The target is a TIR domain-containing protein from rosids.

Target sequence: MAWSTSSSTPQQKHEVFLSFRGEDTRYSFTSHLHATLTRLEVGTYIDYNLQRGDEISSALLRAIEEAQLSIVIFSKNYGNSKWCLDELVKILECKKIKGQIVLPIFYDIEASHVRNQTGSYAEAFVKHEERFQGNLAKVQKWREALREAANLSGWDCSVNR

Starting binder sequence: SELEFIFVAAVMKGEAEALLEELEEKQAAGEADDPDEMEYTMQGLKKFIKKLRDHLEAWARNN

In silico complex, binder last:
Amino acid sequence: MAWSTSSSTPQQKHEVFLSFRGEDTRYSFTSHLHATLTRLEVGTYIDYNLQRGDEISSALLRAIEEAQLSIVIFSKNYGNSKWCLDELVKILECKKIKGQIVLPIFYDIEASHVRNQTGSYAEAFVKHEERFQGNLAKVQKWREALREAANLSGWDCSVNR
Amino acid sequence: SELEFIFVAAVMKGEAEALLEELEEKQAAGEADDPDEMEYTMQGLKKFIKKLRDHLEAWARNN
Repeated sequence: MAWSTSSSTPQQKHEVFLSFRGEDTRYSFTSHLHATLTRLEVGTYIDYNLQRGDEISSALLRAIEEAQLSIVIFSKNYGNSKWCLDELVKILECKKIKGQIVLPIFYDIEASHVRNQTGSYAEAFVKHEERFQGNLAKVQKWREALREAANLSGWDCSVNR
Repeated sequence: SELEFIFVAAVMKGEAEALLEELEEKQAAGEADDPDEMEYTMQGLKKFIKKLRDHLEAWARNN
């Protein structure tokens, strides 16, 4: 028996995609933001990074493509994660191709550090350039994505007020 | 804080409204690359904006 998959039927889509580094914000800022969005009845896709693979799944890519808006929560260790950076590249591609809205939030990190890959991001990119010597074009795409995202209108969030 | 997250919702609404206005101007000018896709996008934006507006207004009445 052969099964054919039909994708021509419209699917329920999430209105917001959340991109974040779980190590930094999963049980704090991101969980509270998600609870607020839930109270506003805004459909939200959250990637908790529970997958073991190195590549973004087709379900995750579809969630990014179908969202009305992606929120990108930049934090100290976001730039360390190949997974987060691959998501960011895809999010910005969707912005360019389909005009999706991207809202950066700078959680306890300076936008200039993200834009110019300084501070903890400088250290992250030394490691990326070493680890991915055979694909420096990909590392350059990550840097360009960070610069582009940090130049969008965004919102600073400080843990200490 | 709750205020920070309400502010995020307000920012999202503003960005969605700006995009909708841009698409409405293109539609009026006949400049859509794919008019059916543009209309689909605009309807999704309108629904999204309405959700945000309704809840922000309800919050304001109670605060």

All structures and effects on binding described here come from prediction, not from laboratory measurement.

## Candidate 1: F48Y

Phe48, on the binder's second helix, rests against the target's Glu15, Val16 and Val42, and F48Y adds a hydroxyl to its ring. In a word, the prediction is "worse". The binder can no longer be placed reliably, perhaps because a polar group is costly to bury beside the valines. The starting design remains the parent sequence, the best so far and the basis for the next change.

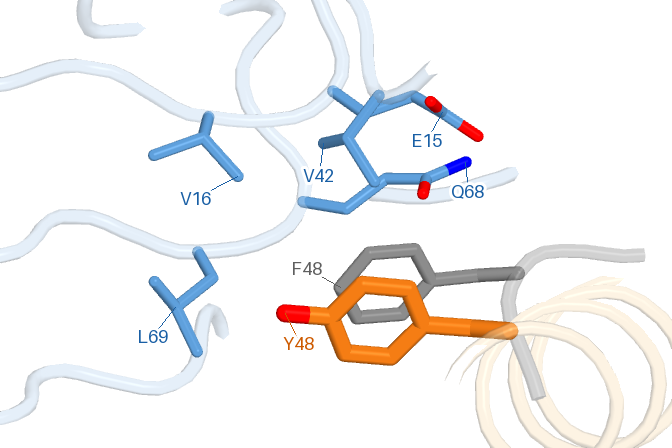
F48Y, with the old side chain in gray, the new one in orange, and the target's Glu15, Val16, Val42, Gln68 and Leu69 in blue. Only one of the repeated predictions is pictured each time, with dashes for its possible hydrogen bonds; the text follows the consensus of the predictions, so the two can differ.

## Candidate 2: G44R

G44R puts a long, positive side chain on helix 2, where glycine only grazes the target's Gln68. With this change, the binder is predicted to rank far above the parent sequence. Arg44 lies against Gln68 and hydrogen-bonds to the backbone of the target's Glu66. Its reach probably helps, and replacing glycine may also steady the helix. G44R is carried forward.

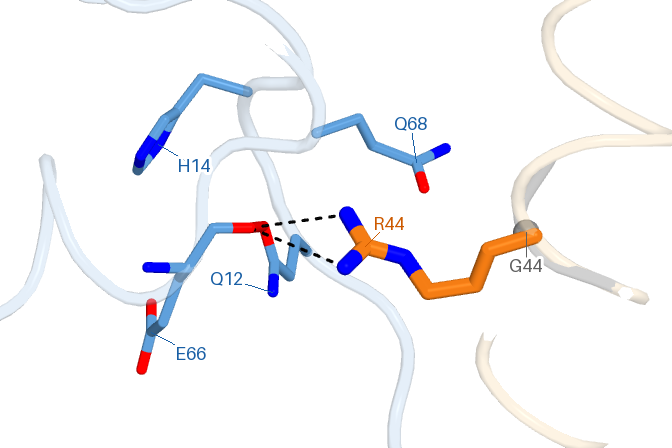
G44R beside the target's Gln12, His14, Glu66 and Gln68.

## Candidate 3: F7I/F48M

F7I/F48M replaces two aromatic rings. Phe7, on helix 1, meets the target's Trp155 in the starting design but has no consistent partner in the parent sequence, while Phe48 contacts the target's Glu15, Val16 and Val42. Modelling against the target places the pair above the parent sequence.

Ile7 settles against Trp155, and Met48 only brushes the old ring's partners. The salt bridge to the target's Glu15 passes from binder Lys51 to Arg44. Lys51 gains contact with target Val42, while binder His55 loses contacts with target Leu40 and Glu41. The helices may seat better, but neither change can be credited alone. Both are kept.

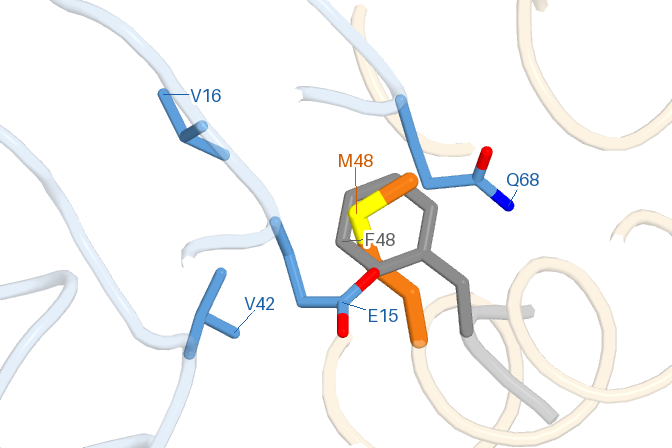
F48M near the target's Glu15, Val16, Val42 and Gln68.

## Candidate 4: F5Y

F5Y adds a hydroxyl to a helix 1 ring nestled among the target's Phe29, His32, Leu33 and Thr36. One word sums up the predicted effect: neutral. Tyr5 keeps the same neighbours, suggesting that the ring is what matters. Elsewhere, binder Glu2 gains a salt bridge to target Arg39, while binder Arg44 loses its own. The change is not kept.

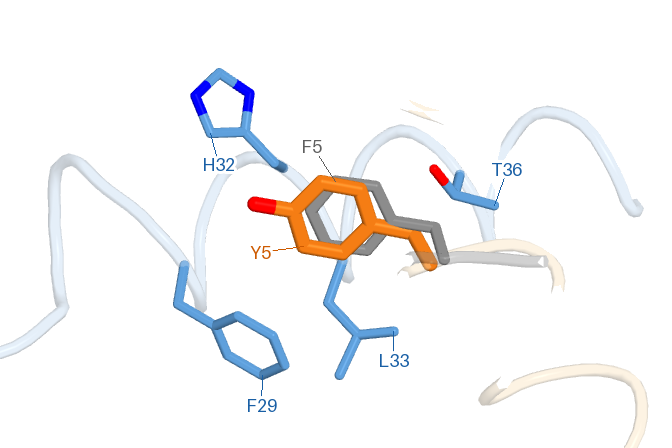
F5Y among the target's Phe29, His32, Leu33 and Thr36.

## Candidate 5: E4M/L45P

E4M/L45P alters both helices. Glu4 leans on the target's Trp155, and Leu45 lightly contacts its Gln68 and Ile101. With these changes, the binder is expected to rank far below the parent sequence. No reliable binding arrangement emerges. Proline lacks the backbone hydrogen that a helix needs and is the likelier cause, although the two changes are not separated.

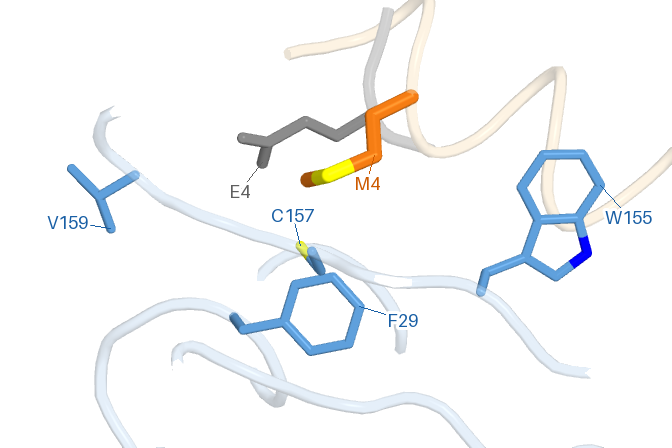
E4M near the target's Phe29, Trp155, Cys157 and Val159.

## Candidate 6: A16F

A16F enlarges a small helix 1 residue that just reaches the target's Ile101. The computed comparison puts it far below the parent sequence. The binder shifts, and Phe16 meets the target's Glu15 and Val42. Despite new contacts elsewhere, binder Val8 loses target Leu33 and Ile105, and binder Met12 loses target Ile71. The ring seems too bulky for the original fit.

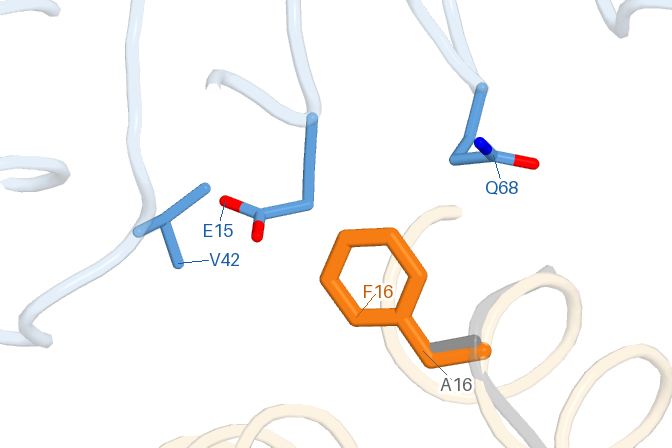
A16F with the target's Glu15, Val42 and Gln68, the old binder overlaid on the new pose.

## Candidate 7: Y40W

Y40W widens a helix 2 ring that skims the target's Lys13. The predicted verdict, in a word, is "worse". Trp40 lies against the target's Gln11, and the salt bridge to target Glu15 reverts from binder Arg44 to Lys51. The larger ring may disturb Arg44, one helical turn away.

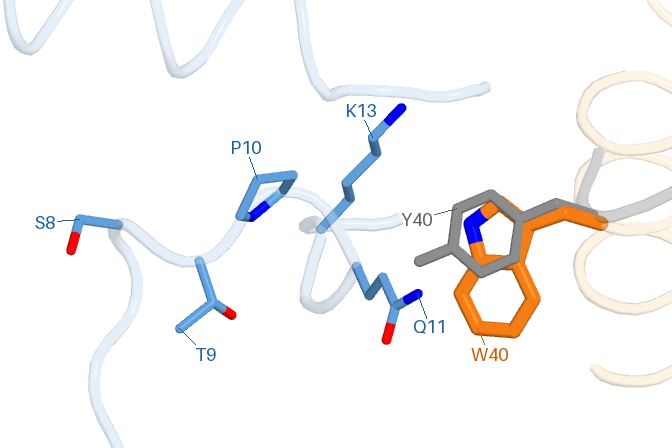
Y40W beside the target's Pro10, Gln11 and Lys13.

## Candidate 8: V8Y

Val8, on helix 1, fits among the target's Leu33, Ile105 and Trp155. With V8Y, the binder is predicted to fall far below the parent sequence. It adopts a different pose, in which Tyr8 retains only Trp155 of those partners. This hydrophobic site probably lacks room for a large ring with a polar tip.

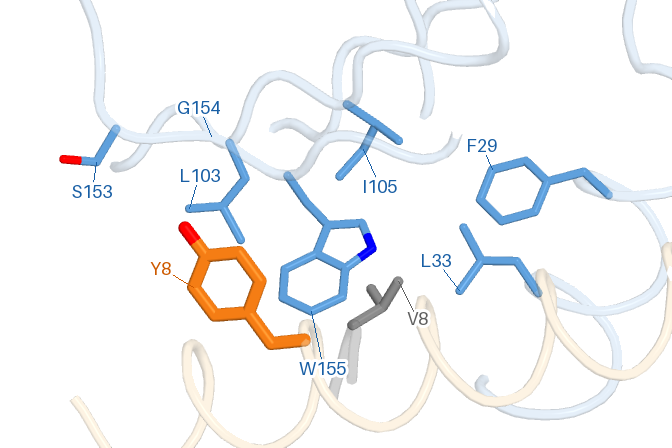
V8Y with the target's Leu33, Leu103, Ile105 and Trp155.

## Candidate 9: K47F

K47F replaces a helix 2 lysine that has no lasting contact with the target. Modelling places this candidate below the parent sequence. Phe47 finds no partner either, and binder Arg44 gains a hydrogen bond to target Gln68, so the contacts do not explain the decline.

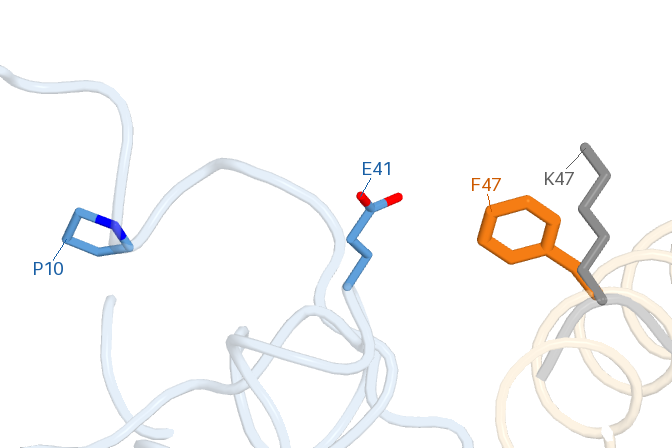
K47F with the target's Pro10 and Glu41.

## Candidate 10: R44N

R44N shortens a well-connected side chain. In the parent sequence, Arg44 hydrogen-bonds to the target's backbone at His14 and Glu66, forms a salt bridge with its Glu15, and lies along its Gln68 and similarly charged Lys13. In two words, the prediction is "much worse". Asn44 keeps only Gln68, probably being too short to span the site. Binder Lys51 takes over the salt bridge, apparently without making up the loss.

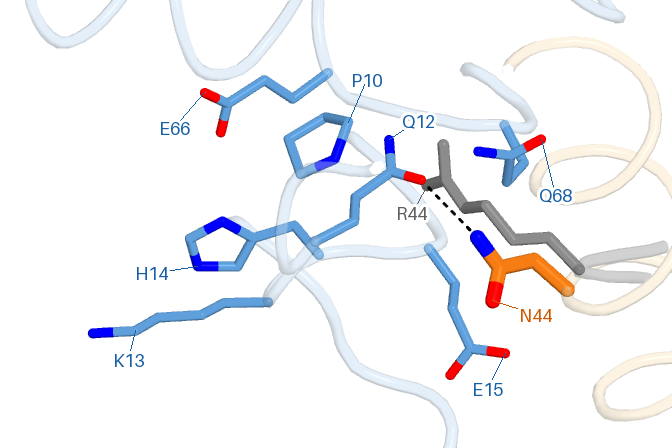
R44N among the target's Lys13, His14, Glu15, Glu66 and Gln68.

## Candidate 11: L19I/T41S

L19I/T41S makes two conservative changes. Leu19, on helix 1, contacts the target's Ile101, and Thr41, on helix 2, hydrogen-bonds through its backbone to target Gln68. With both changes, the binder is expected to rank far below the parent sequence. Ile19 and Ser41 preserve those contacts, but the binder's Glu15 leaves Ile101 and its Arg44 loses the salt bridge. These indirect losses may matter, though this candidate cannot show which change is responsible.

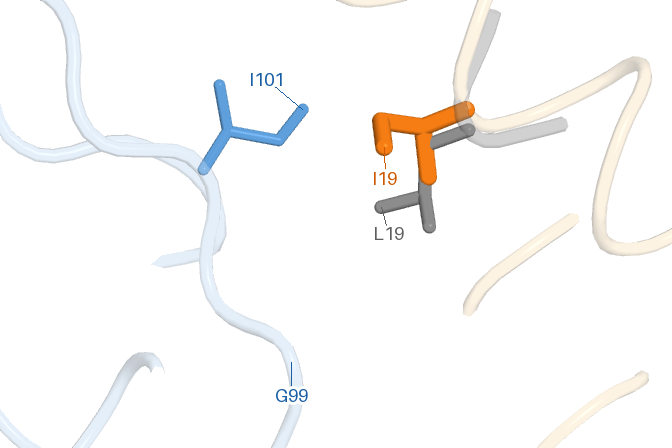
L19I beside the target's Gly99 and Ile101.

## Candidate 12: K51N

Lys51, on helix 2, stretches along the target's Glu41 and Val42 and hydrogen-bonds to the Glu41 backbone. The calculation puts K51N far below the parent sequence. Asn51 keeps the hydrogen bond but loses the packing, and binder Met12 parts from target Ile71. Lysine's long carbon chain therefore seems important here.

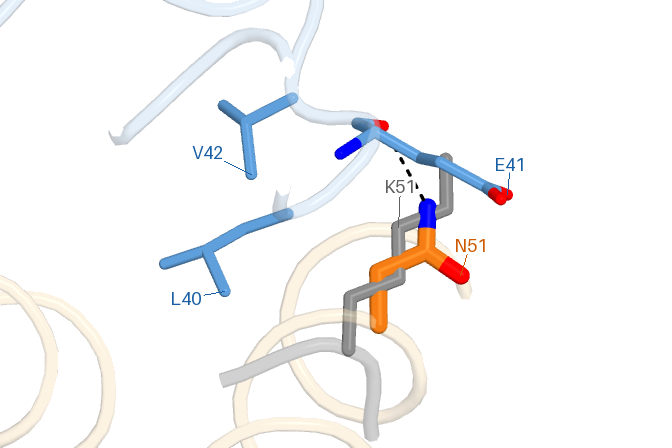
K51N near the target's Leu40, Glu41 and Val42.

## Candidate 13: R44K

R44K retains the charge that pairs with the target's Glu15 but replaces the group bonded to its backbone at His14 and Glu66. Put briefly, the predicted result is far worse. Lys44 keeps the salt bridge and contact with target Gln68, but bonds to the backbone of target Gln12 instead. Charge alone appears insufficient in this pose, where arginine's broad tip can donate hydrogen bonds to separated backbone sites.

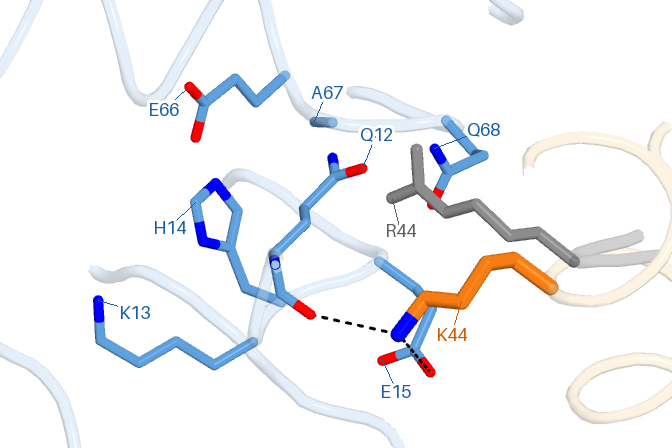
R44K among the target's Gln12, His14, Glu15, Glu66 and Gln68.

## Candidate 14: L19K

L19K exchanges the leucine lying against the target's Ile101 for a longer, charged residue. With it, the binder is predicted to rank above the parent sequence. Lys19 still contacts Ile101 and adds a hydrogen bond to the backbone of target Gly99. Its carbon chain probably stands in for leucine while its amine reaches the loop. L19K is carried forward.

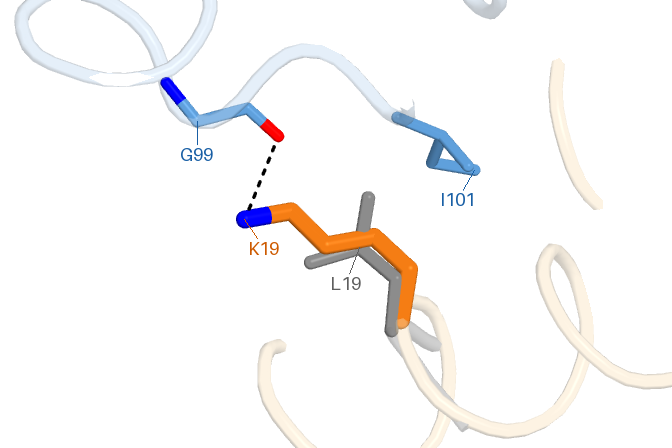
L19K beside the target's Gly99 and Ile101.

## Candidate 15: R44E

R44E reverses the charge of the residue that engages the target's His14, Glu15, Glu66 and Gln68. Modelling places it about level with the parent sequence. However, the binder sits differently, and Glu44 has no stable partner. The contacts do not explain the tie, which says little about whether glutamate suits the original site. Arg44 stays.

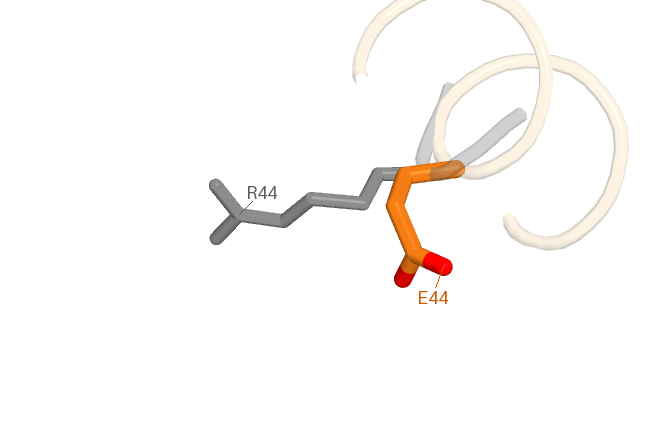
R44E with the old binder overlaid on the new pose and no target residue near enough to draw.

## Candidate 16: T41L

T41L places a larger, hydrophobic residue where the backbone of Thr41 hydrogen-bonds to the target's Gln68. The word for this prediction is "neutral". Leu41 makes only glancing contact with Gln68, suggesting that the hydrogen bond contributes little. The parent sequence is unchanged.

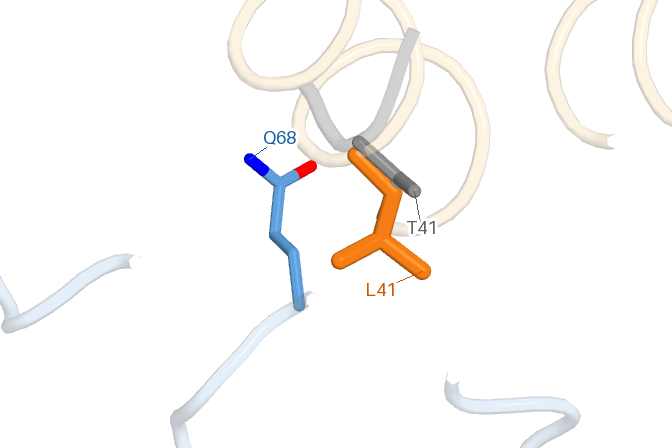
T41L next to the target's Gln68.

## Candidate 17: V11L

Val11, on helix 1, rests on the target's Leu103, and V11L lengthens it by one carbon. The resulting binder is expected to rank above the parent sequence. Leu11 reaches target Trp155 as well as Leu103, probably filling this hydrophobic surface more completely. Leucine also favors helices more than valine does. V11L is kept.

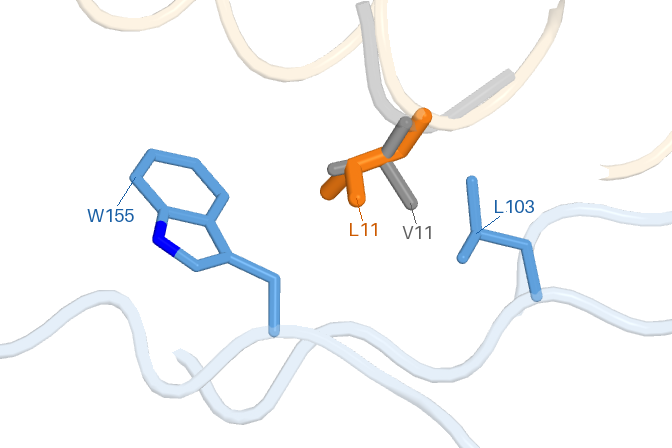
V11L with the target's Leu103 and Trp155.

## Candidate 18: T41S

T41S removes a methyl group from Thr41, which now only brushes the target's Gln68. The computed comparison leaves it about level with the parent sequence, and it is not kept. Ser41 makes the backbone hydrogen bond to Gln68 without evident benefit. This points to L19I as the likelier problem in L19I/T41S, although the parent sequences differ.

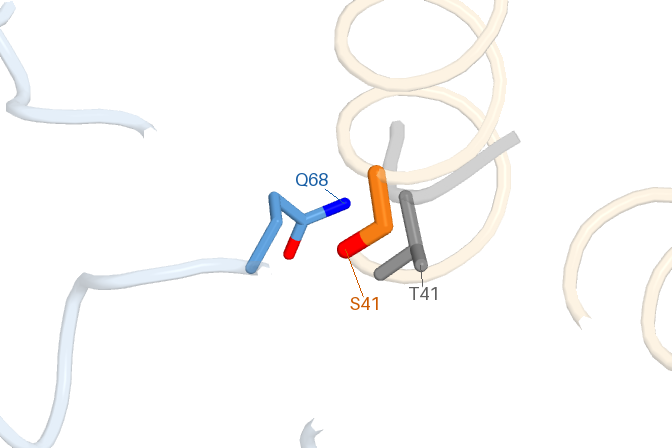
T41S next to the target's Gln68.

## The resulting design

The best design carries F7I/V11L/L19K/G44R/F48M. It is predicted to rank far above the start, and its interface is modelled with confidence.

Final binder sequence: SELEFIIVAALMKGEAEAKLEELEEKQAAGEADDPDEMEYTMQRLKKMIKKLRDHLEAWARNN

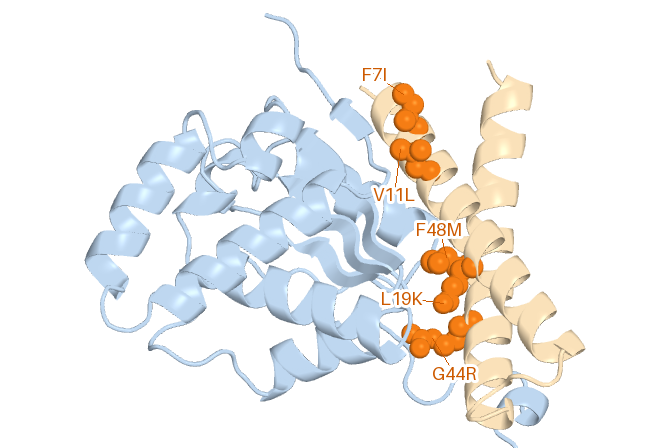
The whole final complex, with the target in pale blue, the binder in pale orange and side chains that differ from the start as orange spheres.

On helix 1, the predictions favor hydrophobic side chains sized to their sites. Position 5 takes phenylalanine or tyrosine against the target helix spanning Phe29 to Thr36. Ile7, a compact Val8 and Leu11 gather around the target's Trp155, while binder Met12 covers target Leu37, Leu69 and Ile71. On helix 2, methionine suits position 48, at least together with Ile7.

Toward the target's loops, the predictions favor long side chains that both pack and hydrogen-bond to the backbone. Binder Lys19 reaches target Gly99, binder Lys51 reaches target Glu41, and binder Arg44 reaches target Glu66 while pairing with target Glu15. Binder position 41 tolerates threonine, serine or leucine.

The predictions argue against large rings at binder positions 8 and 16, tryptophan at 40, phenylalanine at 47 and tyrosine at 48. They also disfavor asparagine at 44 or 51, lysine at 44, and probably isoleucine at 19 and proline within helix 2.